Nanobody variants against an Acinetobacter DUF4268 protein

A tryptophan on a β-strand stood out at the binding site, among other aromatic side chains and several acidic ones. The target was a DUF4268 domain-containing protein from Acinetobacter, possibly a single domain of it, and the binder was a 118-residue nanobody. Every structure and binding outcome here was computed, not measured.

Target sequence: MDMLSQFTQWVNKQSAIAKQQGFMIEINIHESYFTQIFLDNDEFIAEITFWKNYNLFHVEILSTCSEEHLYINSGEYDPNIKFSDFFSDFLERLQLKNEYDFN

Starting nanobody: QVQLVESGGGLVQPGGSLRLSCVASGFTSSVSQMNWFRQAPGKEREFVAGVYFRLDITYYADSVKGRFTVSRDDAKNTVYLQMNSLKPEDTGVYYCKRTALIFSLNLWGQGTQVTVSS

Backbone model:
């Protein structure tokens, strides 16, 4: 299973947790190119996007009221680090539980 | 009010070229990407090409790589699709889709017809 497919599985699991915590969720899957998740609630609007090419990622959190940037980070994903650990700053800033990685 | 307007479609012979435009107008919240899709008669809408604005990454369906190019003019809120070496199988209605970080504000344009025929 390629890294993009593993990310998609992680996103599906993480979205269930986020919905329980009151986030509205949209997941976009562009087969063979990228997967992205959008997360919105009364405080935050947020995104993770992950590209197959070079395992690039982008994360962004804005304030829902002002759309001011609260957090932004981009780079290459390190496959030696589990997704839940790699994106832990993103999850923490959204006040999301960071329960389990896929093994 | 936010709108997407595609233009530049038409009738062209195989091997010809067309340039499509997608102009966004109205209030715009933070935008993630603008994507081109197409739909041939009797088929599902399929992804063609797109641009992810934050990182300026363009990406293409395998069927159009090397023939189609996405570009942008941020001052005009416009994304272009340059289509070269057109084939009959490129025939369809071409739509642009804006994907915003607030996903309830995602928008589709009305489409522009591209016909490639002998």

Residues were numbered sequentially along each chain, without an antibody numbering scheme. In the starting model, the binder's CDR1 reached target Q36, F38, E47 and E67, CDR2 lay against the tryptophan, W51, and its neighbours, and CDR3 stretched from target M24 to E60. Each variant was built on the incumbent, the best design up to that point, and compared with it. All replacements were in the binder.

Variant 1. L101M changed a CDR3 leucine that rested against target E60. Carrying it, the nanobody was predicted to bind far more strongly, and this became the incumbent. The methionine lay against target F38, I45, A46, E47 and L62, although binder F103 lost touch with target M24 and I25. A flexible, unbranched side chain probably settled into this largely hydrophobic patch more easily than the forked leucine.

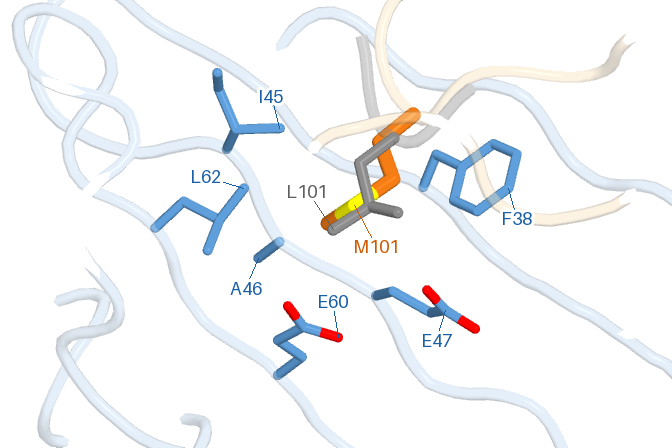
L101M with target F38, I45, A46, E47, E60 and L62; in the close-ups the old side chain is gray, the new one orange and target residues blue. Here and below, any dashes link polar atoms that lie close in one sampled model; the text follows the consensus of the predictions, so the two can differ.

Variant 2. S30Y + L55G + I57F altered a CDR1 serine that grazed target L62 and E67, and CDR2 residues lying against target H58 and W51, respectively. The interface was predicted to become much weaker. No reliable binding pose emerged, so crowding by the new rings could not be told apart from loss of the leucine.

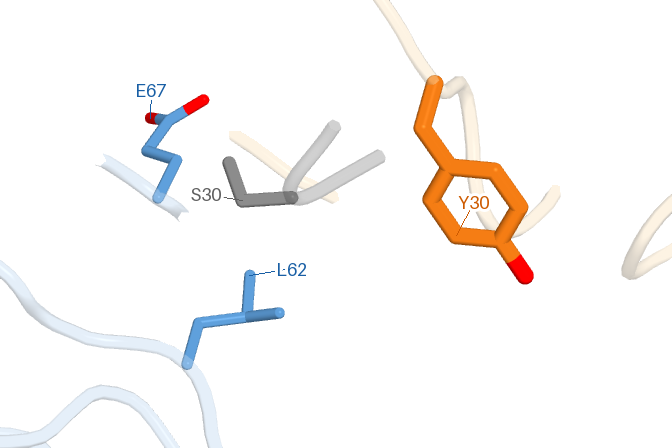
S30Y, laid onto the earlier design's pose, with target L62 and E67.

Variant 3. T28D replaced a CDR1 threonine that hydrogen-bonded to target E67. Our calculations indicated that it was about neutral toward complex formation, and the incumbent stayed. The aspartate put a negative charge near E67 at little apparent cost, perhaps because water screened the repulsion.

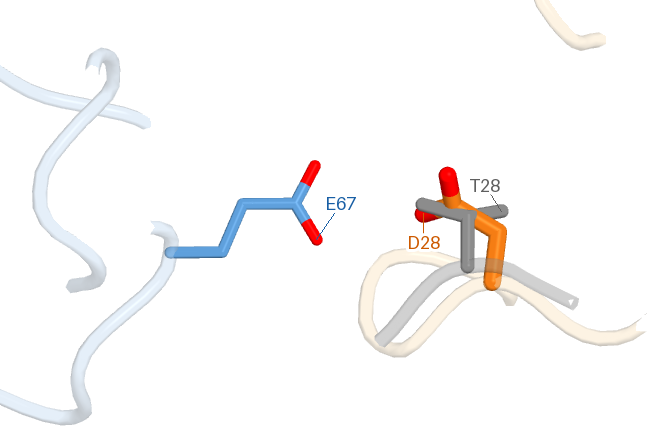
T28D beside target E67.

Variant 4. T28K + Q33M + M101Y changed the CDR1 residues hydrogen-bonded to target E67 and Q36, along with the methionine on the F38 patch. This was probably a much weaker binder than the incumbent. K28 found no lasting partner, while M33 touched target F34, Q36 and W51. Y101 kept most of the methionine's neighbours and hydrogen-bonded to target E47 and E60, but binder Y52 lost its bond to target T49. The rigid ring may have displaced CDR2, though its effect was not isolated.

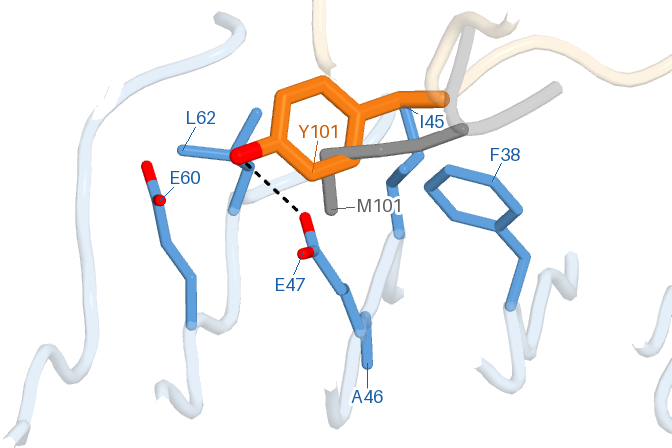
M101Y among target F38, I45, A46, E47, E60 and L62.

Variant 5. A100S + I102R + F103I fell within CDR3, where A100 brushed target E26 and F38, I102 leaned on target I45, and F103 only skimmed E26. The modelled interface became stronger, and the new incumbent carried all three. R102 kept I45 and hydrogen-bonded to the backbone of target T64. I103 nestled against target M24, I25, E26, F38 and D40, with a backbone hydrogen bond to D40, while S100 made little contact. Arginine's reach and isoleucine's compact shape plausibly seated the loop better, but the credit could not be divided.

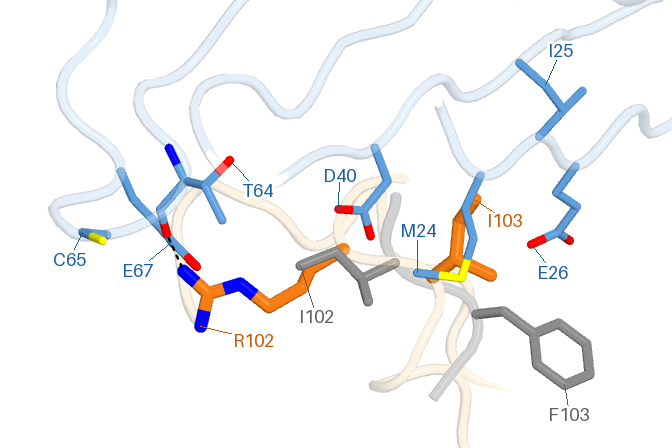
F103I and I102R with target M24, I25, E26, D40, T64 and E67.

Variant 6. Q33S + T58P + T99D replaced the glutamine bonded to target Q36, a CDR2 threonine with no consistent contact, and a CDR3 threonine against target F38. The calculations showed no clear change in complex formation, so none was kept. S33 hardly reached Q36, and P58 stayed off the target. D99 retained F38 but sat near the like-charged target E26, which formed a salt bridge with binder K97. Small gains and losses may have cancelled.

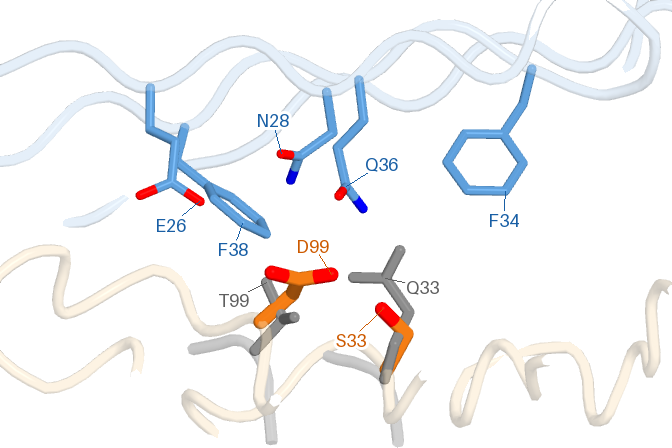
T99D and Q33S with target E26, F34, Q36 and F38.

Variant 7. Y52R + L55W + N106Q began with the CDR2 tyrosine that hydrogen-bonded to target E47 and lay against T49, W51 and H58. L55 made only glancing contacts, and N106 in CDR3 bonded to target E26. With these, the nanobody was expected to bind far more weakly. R52 formed salt bridges with target E47 and E60, W55 met H58, and Q106 kept the E26 bond. However, the tyrosine's packing vanished, as did binder S32's contacts with target Q36, F38 and E47. Charge pairing apparently could not make up for these losses.

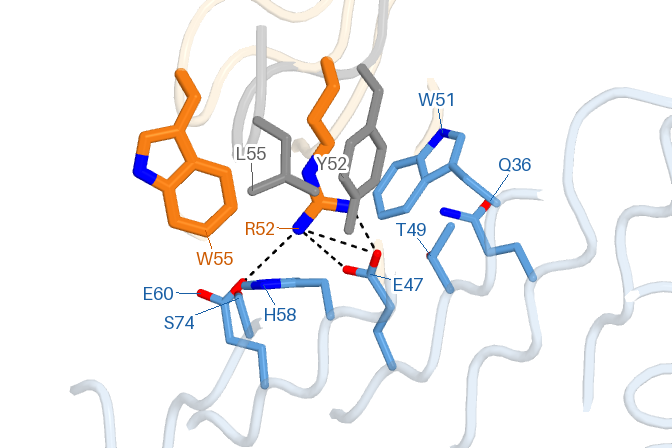
Y52R and L55W with target E47, T49, W51, H58 and E60.

Variant 8. S32T + L105G + N106D changed the CDR1 serine that touched target F38 and bonded to Q36 and E47, a CDR3 leucine without a steady partner, and the asparagine bonded to target E26. The interface was computed to grow stronger, and all three passed into the incumbent. T32 kept only F38, G105 stayed clear of the target, and D106 lay near the like-charged E26. Binder R102 gained packing against target E67, but overall the contacts did not explain the improvement.

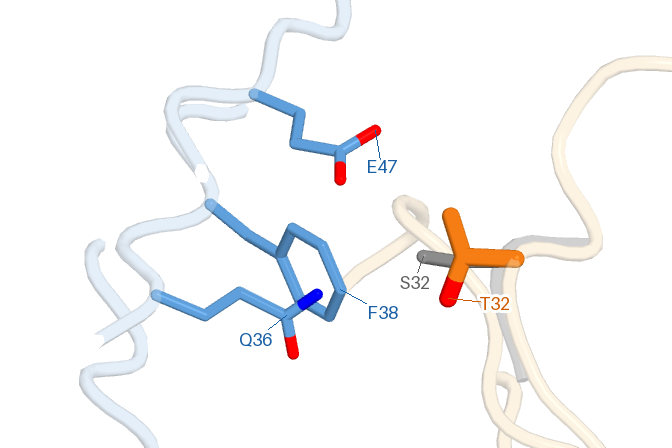
S32T with target Q36, F38 and E47.

Variant 9. T28L + I57V + T99S altered residues that contacted target E67, W51 and F38, respectively. Our calculations found the set roughly neutral toward complex formation, and it was not carried forward. L28 merely grazed E67 and S99 let go of F38, while V57 still touched W51. The smaller branched side chain seemed sufficient beside the tryptophan.

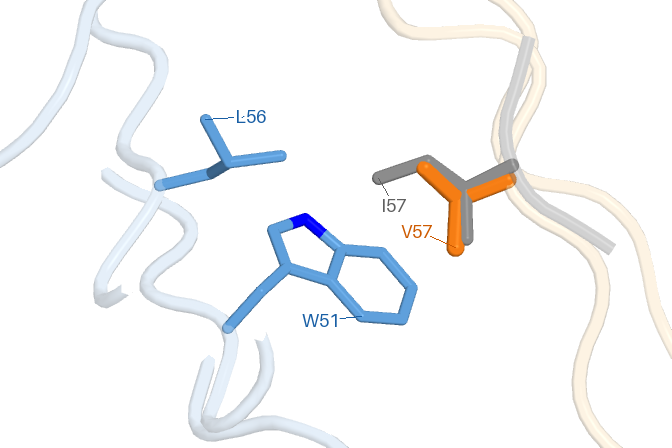
I57V with target W51 and L56.

Variant 10. S29I + L55F + Y59R replaced a CDR1 serine whose backbone bonded to target E67, the leucine against target H58, and a CDR2 tyrosine resting on target Y33, F34 and W51. The result was probably a far weaker binder. The model could not place it on the target with confidence. Removing Y59 from its aromatic neighbours was one plausible cause, but added bulk at 29 or 55 could also have mattered.

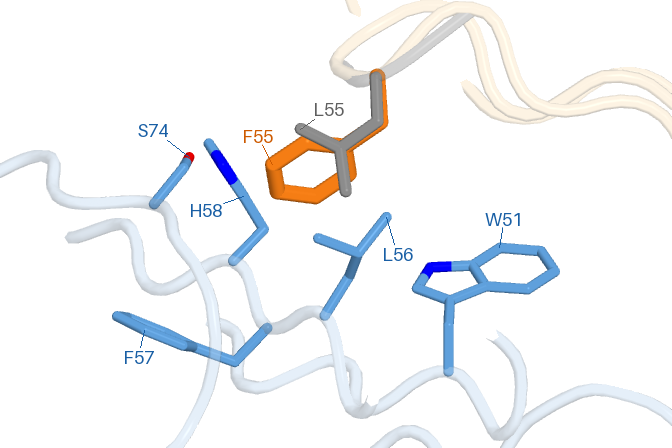
L55F, laid onto the earlier design's pose, with target W51, L56, F57, H58 and S74.

Variant 11. Y52L + R102S + I103L changed three well-connected residues. Y52 bonded to target E47 and T49, R102 held the target's T64 backbone and formed a salt bridge with E67, and I103 lay between target M24 and D40. The predicted interface weakened greatly. No dependable pose was found, possibly because CDR2 and CDR3 lost polar anchors at once.

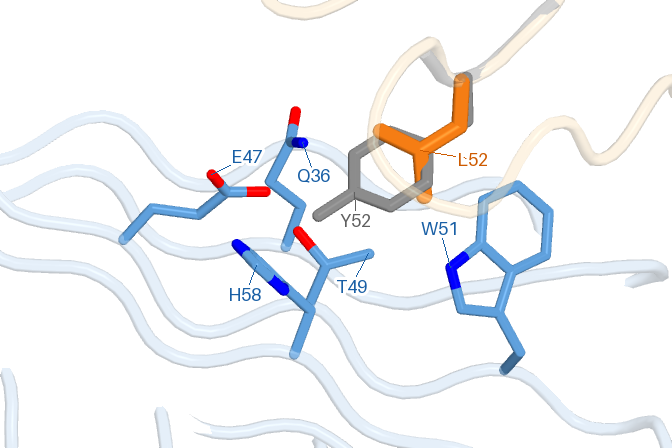
Y52L, laid onto the earlier design's pose, with target E47, T49, W51 and H58.

Variant 12. S29L + Y59A + I103Y revisited the serine beside target E67, the tyrosine on the target's aromatic cluster, and the isoleucine against target M24 and its neighbours. The calculations indicated that this strongly disfavored complex formation. The pose was too uncertain to read. As in variant 10, position 29 had grown while Y59 lost its ring, so those effects remained entangled, here with a bulkier residue at 103 as well.

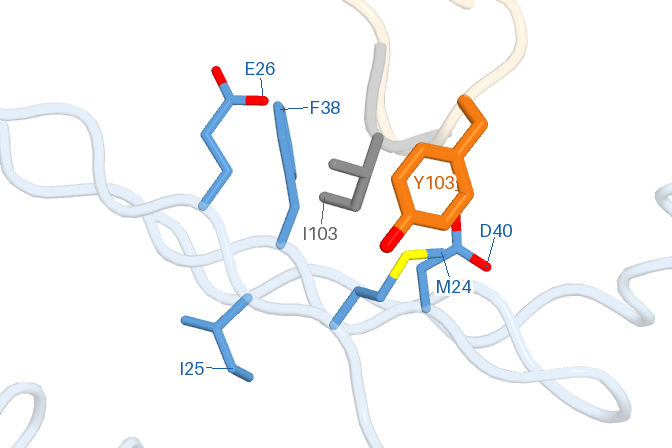
I103Y, laid onto the earlier design's pose, with target M24, I25, E26, F38 and D40.

Variant 13. T28R again replaced the threonine bonded to target E67. Carrying it, the nanobody was predicted to bind much like the incumbent, which was retained. The arginine lay along E67 and formed a salt bridge. Since aspartate had also been neutral, charge at this position seemed to matter little.

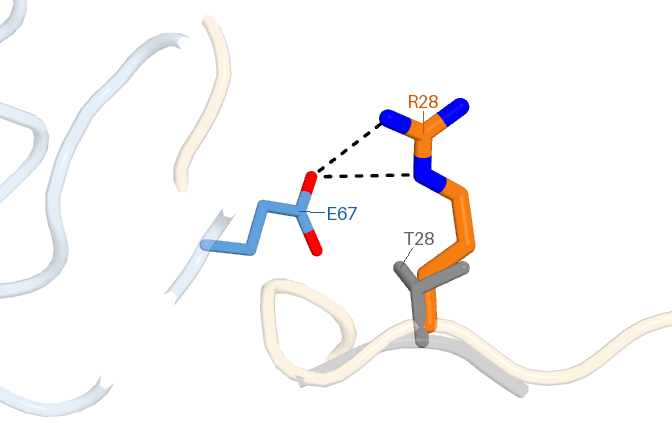
T28R beside target E67.

Variant 14. T32S + Q33S + I103P changed the threonine on target F38, the glutamine bonded to target Q36, and the isoleucine whose backbone bonded to target D40. The interface was expected to become weaker. S32 kept F38 and bonded to Q36, S33 lost contact, and P103 only brushed target E26 and D40. Q33S had been tolerated in variant 6, so the proline's lost packing and backbone bond were the likelier cause, though reversing S32T may have contributed.

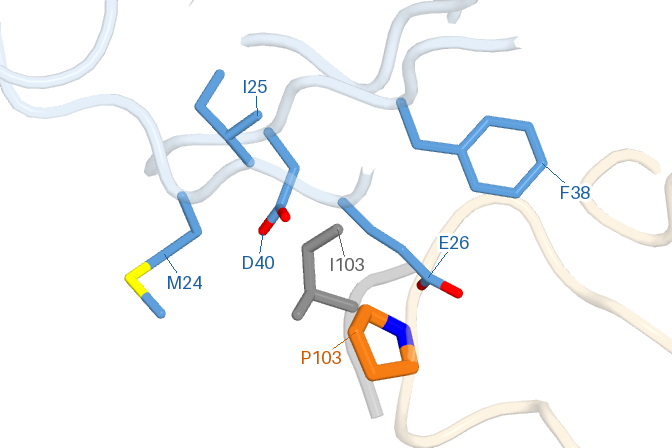
I103P with target M24, I25, E26, F38 and D40.

Variant 15. Q33L on its own replaced the glutamine bonded to target Q36. Our calculations put its effect on complex formation near neutral, and the incumbent stood. The leucine leaned on target F34 instead, and binder T32 shifted from target F38 to E47. The hydrogen bond appeared dispensable, or exchangeable for nonpolar contact.

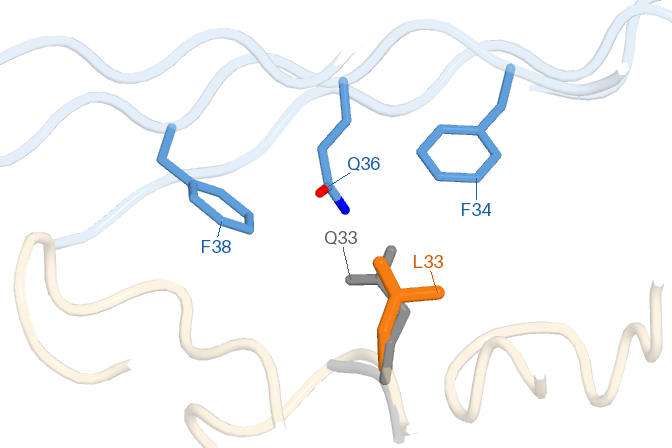
Q33L with target F34, Q36 and F38.

Variant 16. Y52H changed only the tyrosine that bonded to target E47 and T49 and lay against W51 and H58. This was probably a much weaker binder. The histidine still bonded to E47 and touched W51 and H58, but lost T49 and the packing against E47. Farther off, binder Y59 and Y60 lost their contacts with target Y33. The shorter ring presumably could not span the site as tyrosine did, supporting a role for Y52 in variants 7 and 11.

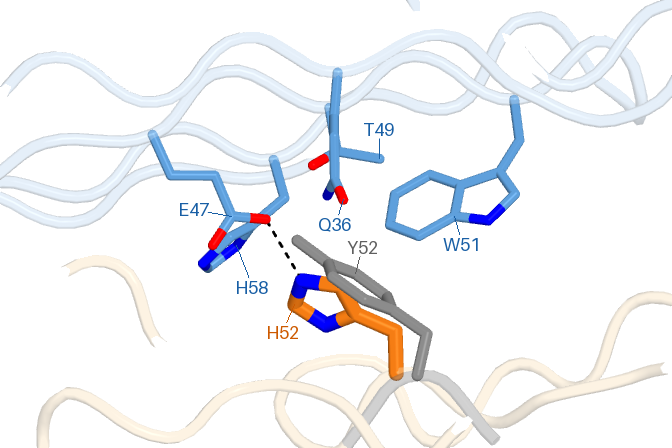
Y52H with target E47, T49, W51 and H58.

Variant 17. T28A trimmed the threonine bonded to target E67 down to a methyl group. The modelled interface became neither clearly stronger nor weaker, so threonine stayed. Alanine scarcely reached E67, and elsewhere binder R54 gained a salt bridge with target E47. Together with the aspartate and arginine results, this suggested that side chain 28 contributed little.

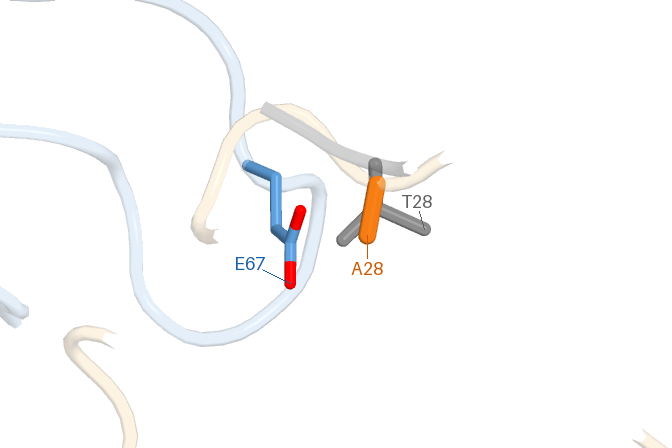
T28A beside target E67.

Variant 18. Y52F + I57Y + T99L removed the hydroxyl bonded to target E47 and T49 and enlarged the residues touching target W51 and F38. The calculations indicated that this disfavored complex formation. F52 kept its packing on E47, W51 and H58 but made no hydrogen bonds. Y57 touched W51, reached target L56 and bonded to target N53, while L99 stayed on F38. Binder Y59, Y60 and K65 all lost their contacts with target Y33. The missing hydroxyl was a likely contributor, although the larger residue at 57 might also have shifted the pose.

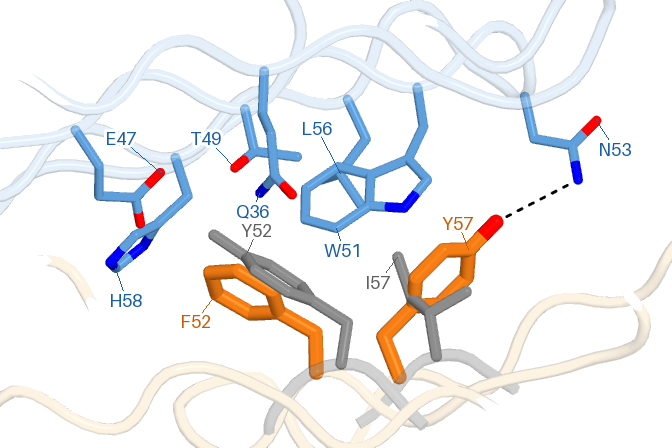
Y52F and I57Y with target E47, T49, W51, N53, L56 and H58.

The best design overall was variant 8, carrying S32T + A100S + L101M + I102R + F103I + L105G + N106D. Its interface was confidently modelled, and it was predicted to bind far better than the starting nanobody.

Final nanobody: QVQLVESGGGLVQPGGSLRLSCVASGFTSSVTQMNWFRQAPGKEREFVAGVYFRLDITYYADSVKGRFTVSRDDAKNTVYLQMNSLKPEDTGVYYCKRTSMRISGDLWGQGTQVTVSS

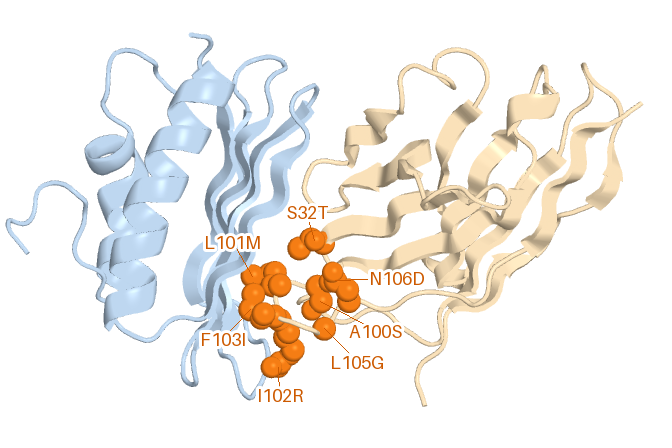
The final complex, with the target pale blue, the binder pale orange and side chains that differ from the start shown as orange spheres.

The predictions favored two main anchors, each supported by a single replacement. One was tyrosine at binder position 52, with its ring against target W51 and H58 and its hydroxyl within reach of E47 and T49. The other was a flexible methionine at 101, on the patch around target F38 and L62.

On evidence from combined replacements, they also favored arginine at binder 102, reaching target T64 and E67, a compact isoleucine at 103 against target M24 to E26 and D40, and keeping binder Y59 on target Y33, F34 and W51. T32, G105 and D106 helped as a set, for unclear reasons. Binder positions 28 and 33 were permissive.

The predictions argued against replacing Y52 and, less certainly, against proline at 103, tyrosine at 101 or 103, and bulky residues at 29 or 30. Despite the site's many acidic residues, they favored well-fitted side chains over simply adding salt bridges.